# Nanobody design against UPF0235 protein GX547_10685

The target was GX547_10685, a UPF0235 family protein from the PVC group of bacteria, and the binder was a nanobody (VHH).

Target sequence: MPGETPQLAITARPGGIELRVKVVPGASRSRLAGRLGDALKVAVAAPPEGGKANAALIELLASALGVKRADVAVVSGHGNPLKRVSVNGISVADARARLSGAE

Starting nanobody: QVQLVESGGGLVRTGGSLRLSCAASGSISGINQMKWYRQAPGLQREWIATIPSTGLILYASSVEGRFTGSRENEETVYLYLNNLEPEDTAVYYCEVLDLSTSRRYWGQGTQVTVSS

Folding the sequences together gives this model.
């Protein structure tokens, strides 16, 4: 069916966007790693424990989207590799444009 | 408005190195990252690197470890191309997106040609 072609699920919210992110911890460098279904796949240079992977994710997304670290928050999935993340200060269209190279 | 000018391209042998630069001018106060792309003949434009005003410099997997980005100042970024291979042959572009207007700006590009 036409609607089954995957793309990043980026949704609008007041003041910004929300997206799902699959996190692979323990990488040698933090990087965008394409897609897993409709989620953004990222590798982070941090172990999973102690919130370190979440902090590395926030740094990576802030850098990729050109927003401040304070504009990025893990909304759910703090202990789960599949997380929901909010980002203030960017539209869905602009976020999609800035993440398109990682797809 | 924003103007971008790339320079530093040229002809180089496999294994060689080049330094590309991108200089921005005009109304640049709203620019919070500068990006590098390349386009080989007949192919789609490919993202290579993102150089934010602050934070991590990001690289496409195809160039990671070989290319290094840096920022000289608010107007100028570099891309150091090392261990070049024939598949790196392309026109290299810089790009900015002004989040306040959602306008994208591109340079005219600089040609990099890597011979065997």
């Amino acid at each position: 069916m036409p609607g089954e072609t995957p793309q990043l699920a980026i949704t609008a919210r007041p003041g910004g966007i929300e997206l799902r992110v699959k996190v692979v911890p323990g990488a040698s460098r933090s990087r965008l790693a394409g897609r897993l279904g409709d989620a953004l796949k990222v590798a982070v240079a941090a172990p999973p424990e102690g919130g370190k992977a979440n902090a590395a994710l926030i740094e990576l997304l802030a850098s990729a989207l050109g927003v401040k670290r304070a504009d990025v928050a893990v909304v759910s999935g703090h202990g789960n590799p599949l997380k929901r993340v909010s980002v203030n200060g960017i539209s869905v269209a602009d976020a999609r444009a800035r993440l398109s190279g990682a797809e | 408005q924003v103007q971008l000018v790339e320079s530093g391209g040229g002809l180089v042998r496999t294994g060689g190195s080049l330094r590309l630069s991108c200089a921005a001018s005009g109304s640049i106060s709203g620019i919070n990252q500068m990006k590098w792309y390349r386009q080989a003949p007949g192919l789609q434009r490919e993202w290579i690197a993102t150089i934010p005003s602050t934070g991590l410099i990001l690289y496409a997997s195809s160039v990671e470890g070989r290319f290094t980005g840096s920022r000289e100042n608010e107007e100028t970024v570099y891309l150091y191309l090392n261990n070049l291979e024939p598949e790196d042959t392309a026109v290299y572009y810089c790009e900015v997106l002004d989040l306040s207007t959602s306008r994208r700006y591109w340079g005219q590009g600089t040609q990099v040609t890597v011979s065997s």

Numbering runs sequentially along each chain, without an antibody scheme. The target site spanned two helical stretches, around Ser63 and Arg98, a strand at Arg31 to Ala33, and adjoining loops. All structures and all shifts in binding described here were computed, and none was checked by experiment.

Each round changed the nanobody and compared it with the reference, the best design up to that point.

## CDR3 and the Arg98 helix

Round 1 introduced L99F, and the modelled interaction got stronger. The binder's Leu99 had rested against target Ile90, Asp94 and Arg98, whereas Phe99 lay against Gly66 and Arg98. A flat ring plausibly suits the exposed backbone of a glycine and the long arginine side chain. Binder Asn32 lost its contacts with those two residues, while Gln33 and Lys35 gained hydrogen bonds to the target backbone. This became the reference.

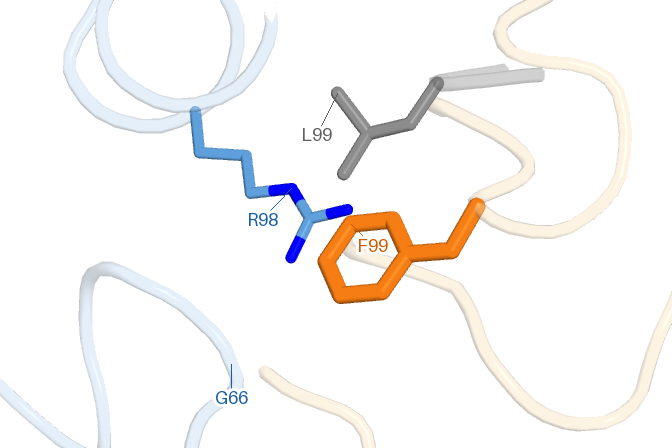
L99F near target Gly66 and Arg98, with the old binder laid onto the new pose, the old side chain gray, the new one orange and target residues blue. Each close-up shows one of several predicted models, with close polar atoms joined by dashes; the discussion ignores those that don't recur across predictions.

In round 2, T54K+S102R ranked higher. Binder position 54 only grazed target Ser63 as either residue, but the longer, positive Arg102 made a salt bridge to target Asp94, which serine had hardly reached. That charge pair was the likelier source of the gain, although neither change was tested alone. Both were carried forward.

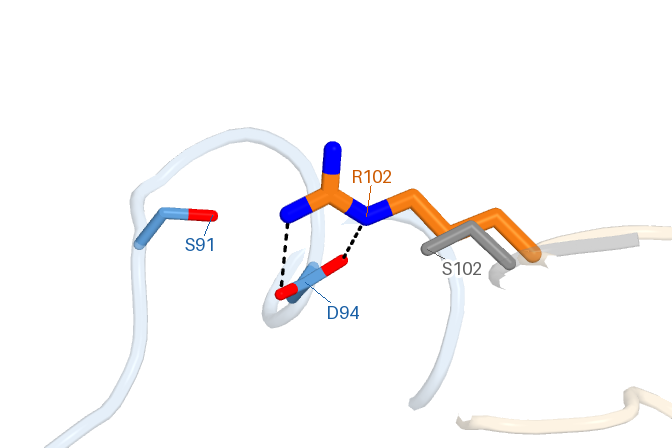
S102R beside target Ser91 and Asp94.

## CDR2 and CDR3 along the two helices

Round 3, L56I+R104K, left the ranking about level. Binder Ile56 kept leucine's contact with target Leu60 and its backbone hydrogen bond to Ser63, but no longer touched Glu59. Lys104 lacked arginine's hydrogen bond to the backbone of target Ala97, which binder Lys35 picked up, perhaps in compensation. The reference stood.

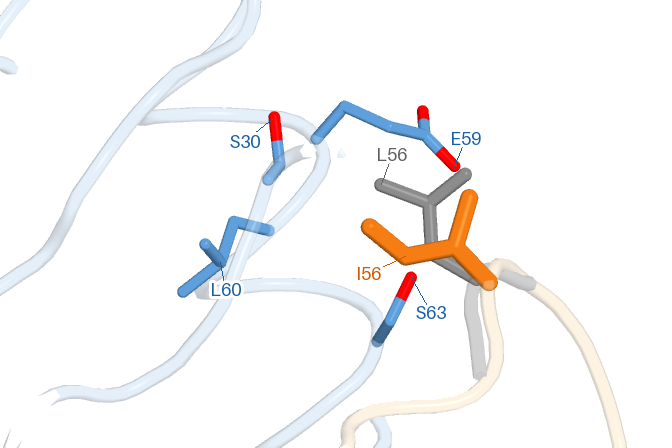
L56I with target Ser30, Glu59, Leu60 and Ser63.

With L58V+L97Y in round 4, the modelled interaction became much weaker. The shorter binder Val58 still met target Leu32 and Leu60 but exchanged Ala64 for Arg31. Tyr97 stayed against target Arg98 and hydrogen-bonded to Asp94, while giving up Ala97. Binder Gln33 and Lys35 each lost a bond to the target backbone, suggesting that the new shapes had disturbed the wider fit.

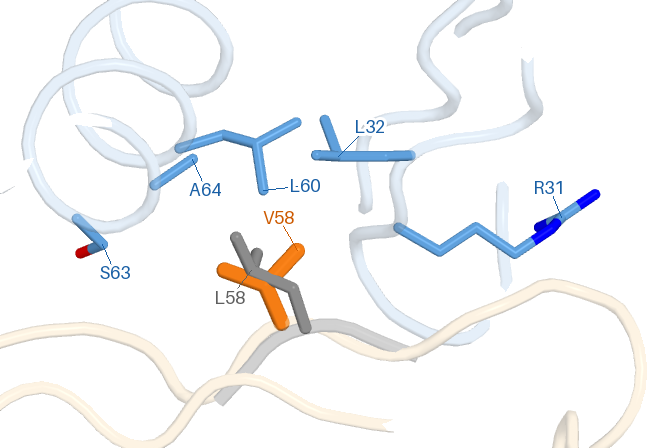
L58V among target Arg31, Leu32, Leu60, Ser63 and Ala64.

Round 5 tried G55S+F99Y, which was far inferior by the score. Binder Ser55 made a hydrogen bond to target Ser63, where glycine had offered little contact. Tyr99 held on to target Arg98 but left Gly66, and binder Lys35 lost its bond to the Arg98 backbone. The added hydrogen bond did not rescue the pair.

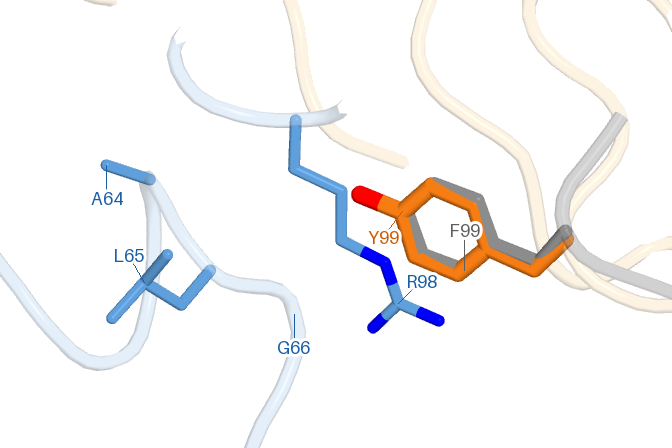
F99Y near target Ala64, Leu65, Gly66 and Arg98.

Round 6 restored two starting residues with F99L+R102S and ranked much lower. Binder Leu99 touched target Arg98 without reaching Gly66, and Ser102 offered Asp94 a hydrogen bond in place of the salt bridge. Framework contacts with target Ser28 and Arg31 also disappeared. The result was consistent with the ring, the charge or both being useful.

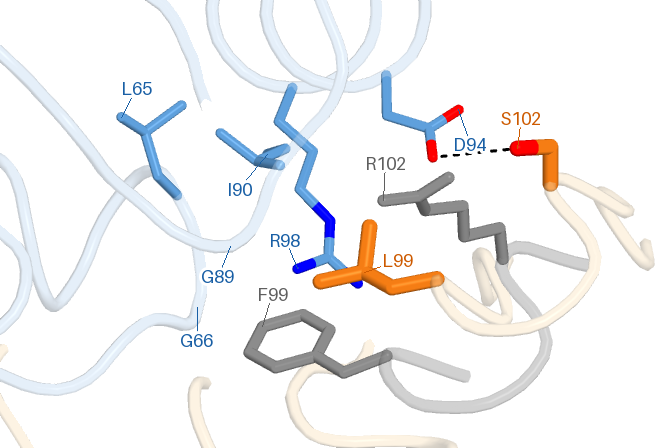
F99L+R102S near target Gly66, Ile90, Asp94 and Arg98, with the old binder laid onto the new pose.

F99Y+R102Y, in round 7, also ranked far below the reference. The complex could not be placed reliably, so the new contacts were unknown. The changes altered the ring facing target Gly66 and Arg98 and removed the positive charge facing Asp94.

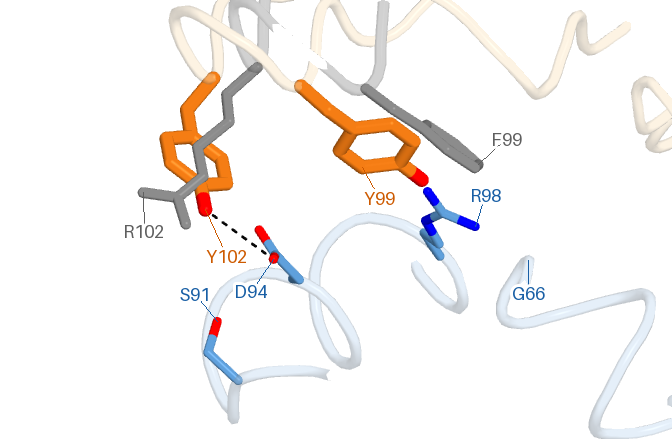
F99Y+R102Y with target Gly66, Ser91, Asp94 and Arg98.

## The strand edge and the Gly66 patch

Round 8 made Y59W+R103E, and the design was superior by the score. Like the tyrosine before it, binder Trp59 lay against target Arg29, but its backbone now hydrogen-bonded to the backbone of Ser30 and Leu32. The larger ring may have settled CDR2 along that strand edge. Binder Leu58 gained contact with target Ser63, while Glu64 lost its links to Ser28 and Arg31. Position 103 had no lasting target contact as either residue, though an indirect effect could not be excluded. Both changes entered the reference.

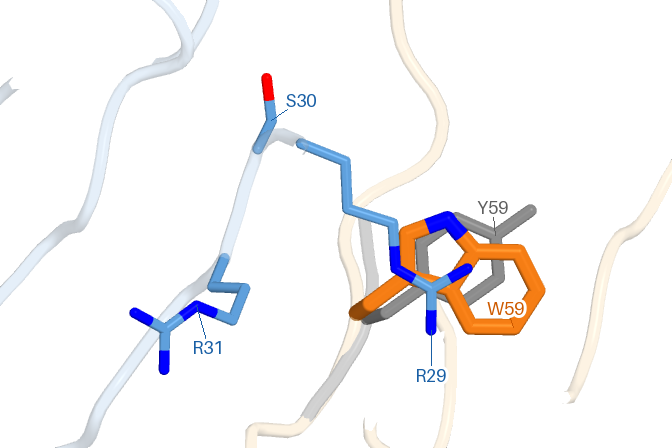
Y59W alongside target Arg29, Ser30 and Arg31.

In round 9, F99L alone made the modelled interaction much weaker. Leucine kept target Arg98 but lost Gly66, and binder Gln33 lost its bond to the Arg98 backbone. Farther away, binder Trp47 and Trp59 lost their contacts with target Leu32. This single change suggested that the phenylalanine helped seat the whole nanobody.

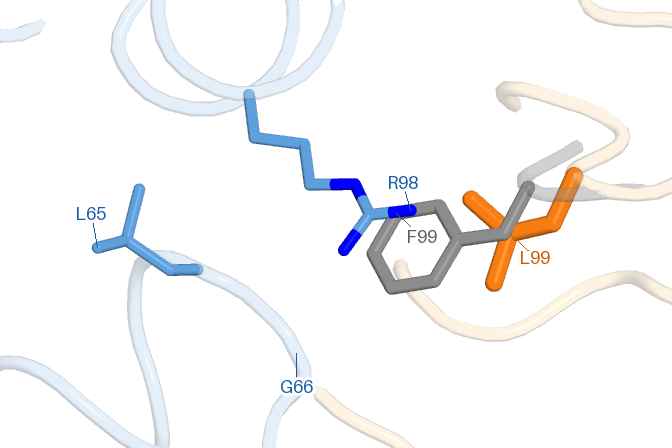
F99L next to target Leu65, Gly66 and Arg98.

Round 10, I57L+L58T, ranked far lower. Binder residue 57 only brushed target Ser30 before and after. Leu58 had nestled among target Leu32, Leu60, Ser63 and Ala64, whereas Thr58 touched Arg31 and Leu32 and bonded to the Leu32 backbone. A small polar side chain was probably a poor filler for this largely nonpolar hollow. Binder Trp47 and Pro52 also lost packing.

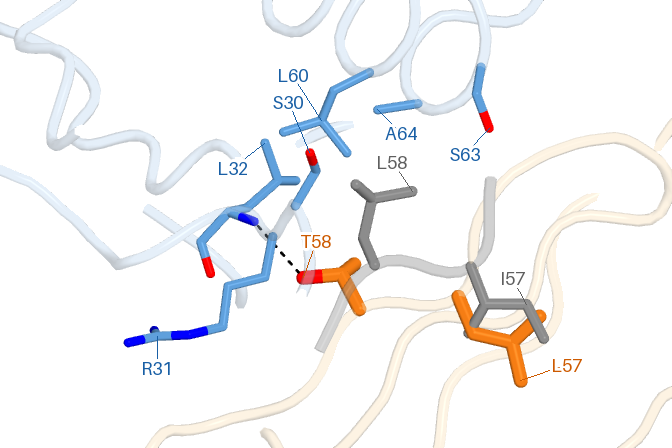
I57L+L58T near target Ser30, Arg31, Leu32, Leu60, Ser63 and Ala64.

## CDR1 and the helix ends

K35Y+R102K followed in round 11 and was far inferior by the score, with no dependable pose. Binder Lys35 had hydrogen-bonded to the backbone of target Arg98 and Ser100, at a helix end where exposed carbonyls generally welcome a positive amine. Tyrosine removed that amine. Lys102 preserved the charge that had paired with target Asp94, making position 35 the more likely cause, though this remained an inference.

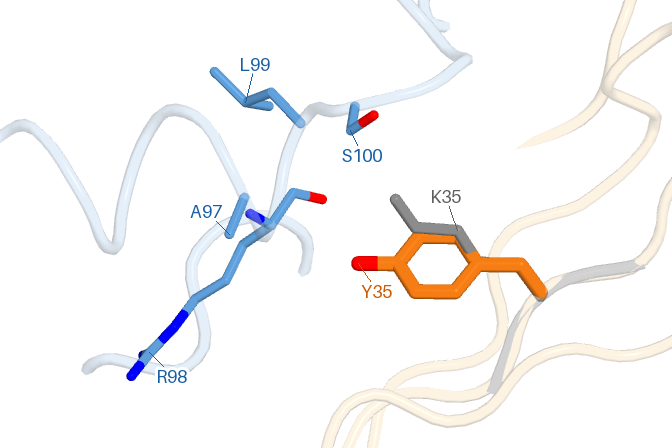
K35Y near target Ala97, Arg98, Leu99 and Ser100, with the variant laid onto the earlier design's pose.

Round 12 combined K35Y+P52L and ranked much lower, again without a trustworthy pose. Besides removing the lysine, it replaced binder Pro52, which had sat against target Ser63, with a bulkier, more flexible residue. The repeated drop cast suspicion on Tyr35, but the loss of proline could also have contributed.

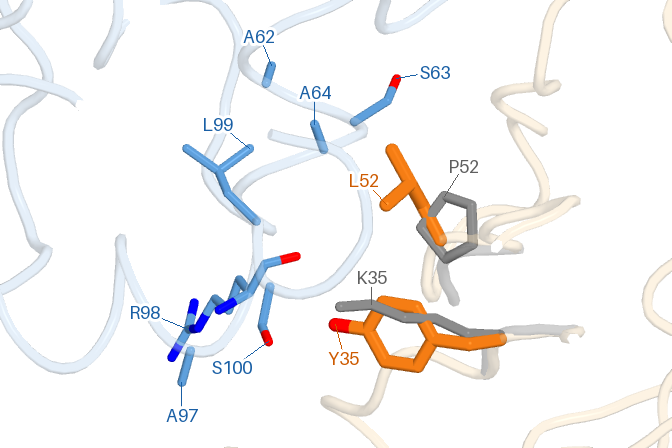
K35Y+P52L near target Ser63, Ala64, Arg98 and Ser100, with the variant laid onto the earlier design's pose.

## Nonpolar contacts of CDR2 and CDR3

In round 13, L56F+F99I greatly weakened the modelled interaction. Binder Phe56 preserved leucine's contacts with target Glu59 and Ser63 and added Leu60. Ile99 touched Arg98 but missed Gly66, and binder Trp47 and Trp59 came away from target Leu32. The resemblance to round 9 pointed toward the missing ring at position 99, without clearing Phe56.

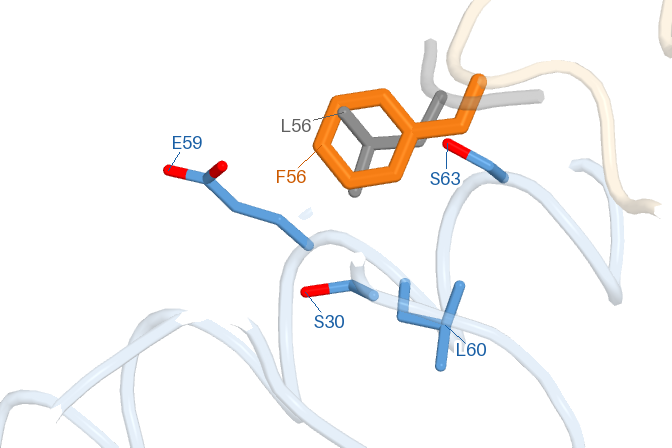
L56F with target Ser30, Glu59, Leu60 and Ser63.

Round 14 tested L58V+L97R, which ranked far lower. This time binder Val58 retained all of leucine's target partners. Arg97 kept target Ala97 but lost Arg98, possibly through repulsion between like charges. Binder Phe99 also left target Gly66, and Gln33 lost its bond to the Arg98 backbone.

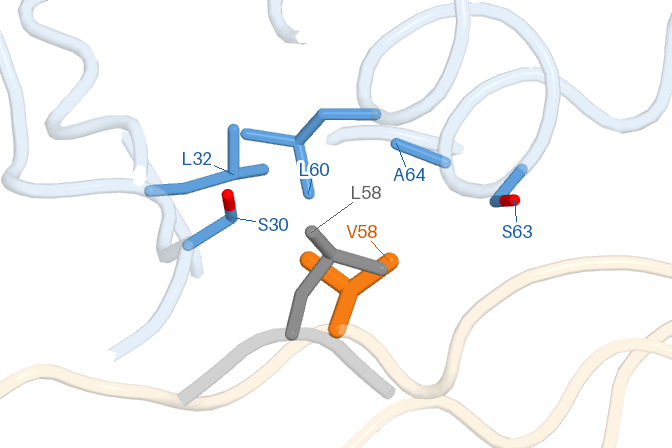
L58V among target Ser30, Leu32, Leu60, Ser63 and Ala64.

The changes in round 15, L56P+R102V, gave a design far inferior by the score, and its pose was too uncertain to interpret. Binder Leu56 had touched target Glu59 and bonded through its backbone to Ser63, an arrangement that proline, rigid and lacking an amide hydrogen, could disrupt. Val102 could not form the salt bridge to target Asp94.

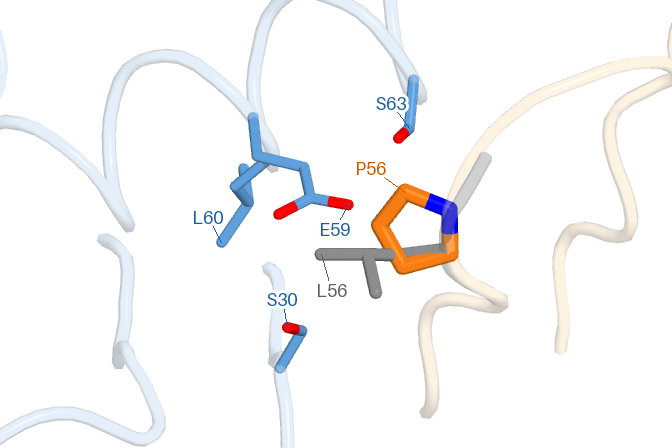
L56P near target Ser30, Glu59, Leu60 and Ser63, with the variant laid onto the earlier design's pose.

## CDR1 and CDR3 around Gly66

N32Q, in round 16, left the modelled interaction essentially unchanged. Neither amide side chain held a consistent contact with the target. Binder Arg102 gained contacts with target Ser91 and Ala93, and Arg104 with Ser100, but these brought no clear benefit, and the change was not kept.

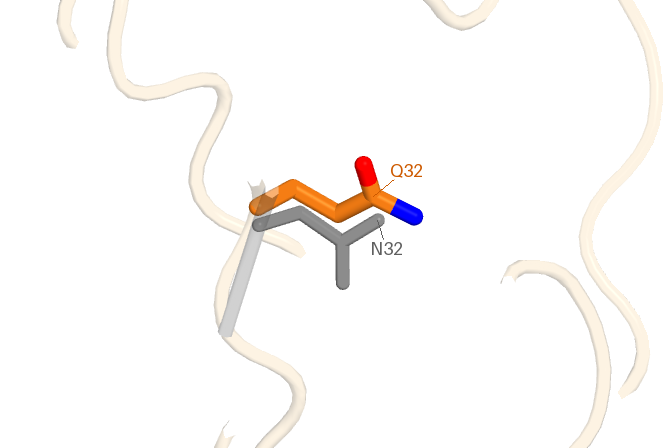
N32Q, with no target residue close enough to be drawn.

Round 17 made F99Y alone, and it ranked lower. Binder Tyr99 still lay against target Gly66 and Arg98, so its own contacts did not explain the decline. Elsewhere, binder Trp47 and Trp59 lost target Leu32 and Phe67 lost its backbone bond to Arg29, while Leu56 and Glu64 gained contacts. The extra hydroxyl may have nudged the nanobody out of position.

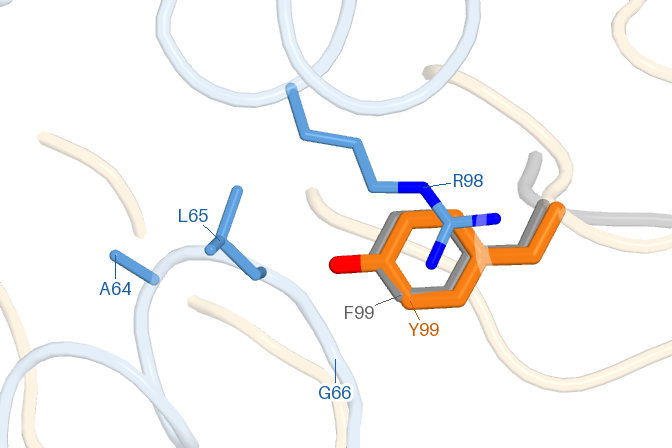
F99Y beside target Ala64, Leu65, Gly66 and Arg98.

In round 18, L97K+F99N ranked far lower and yielded no reliable pose. Binder Leu97 and Phe99 had together covered target Ala97, Arg98 and Gly66. Making both polar probably stripped away that nonpolar cover, and the lysine may have added repulsion near Arg98.

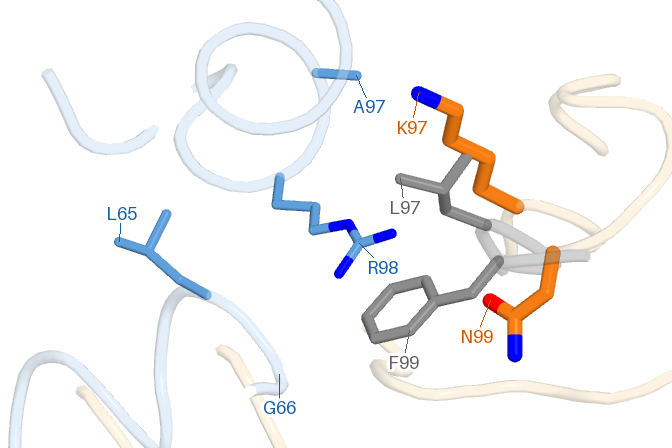
L97K+F99N near target Leu65, Gly66, Ala97 and Arg98, with the variant laid onto the earlier design's pose.

## What the predictions favor

The best design was the reference from round 8, carrying T54K+Y59W+L99F+S102R+R103E. It ranked far above the start, and its interface was predicted with confidence.

Final nanobody: QVQLVESGGGLVRTGGSLRLSCAASGSISGINQMKWYRQAPGLQREWIATIPSKGLILWASSVEGRFTGSRENEETVYLYLNNLEPEDTAVYYCEVLDFSTRERYWGQGTQVTVSS

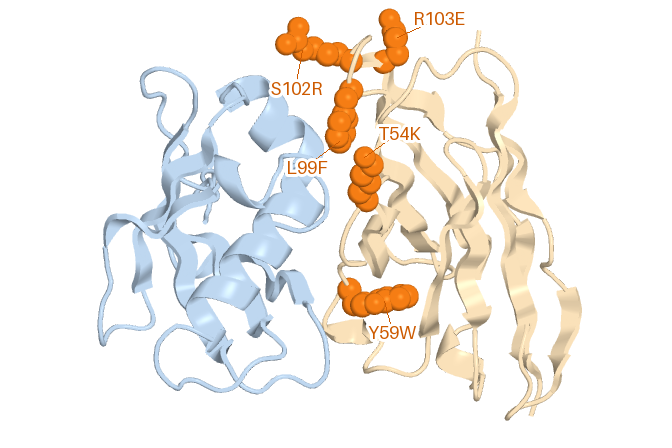
The final complex, with the target pale blue, the binder pale orange and side chains that differ from the start as orange spheres.

The predictions most clearly favored phenylalanine at binder position 99, against target Gly66 and Arg98; leucine and even tyrosine ranked lower as single changes. Evidence for the other interface positions came from paired changes and was less direct. Around the target's Arg98 helix, it favored nonpolar Leu97 over Ala97 and Arg98, positive Arg102 opposite Asp94, and Lys35 at the backbone of the helix end. Across the site, it favored Leu58 in the hollow formed by target Leu32, Leu60 and Ala64, and a large aromatic Trp59 against Arg29, with its backbone paired to the strand edge.

Conservative changes at binder positions 32, 56 and 104 were tolerated. The predictions argued against smaller or polar residues at 58, positive or bulky ones at 97, tyrosine at 35, proline at 56 and loss of the charge at 102. An extra local hydrogen bond did not make up for a poorer fit across the modelled site.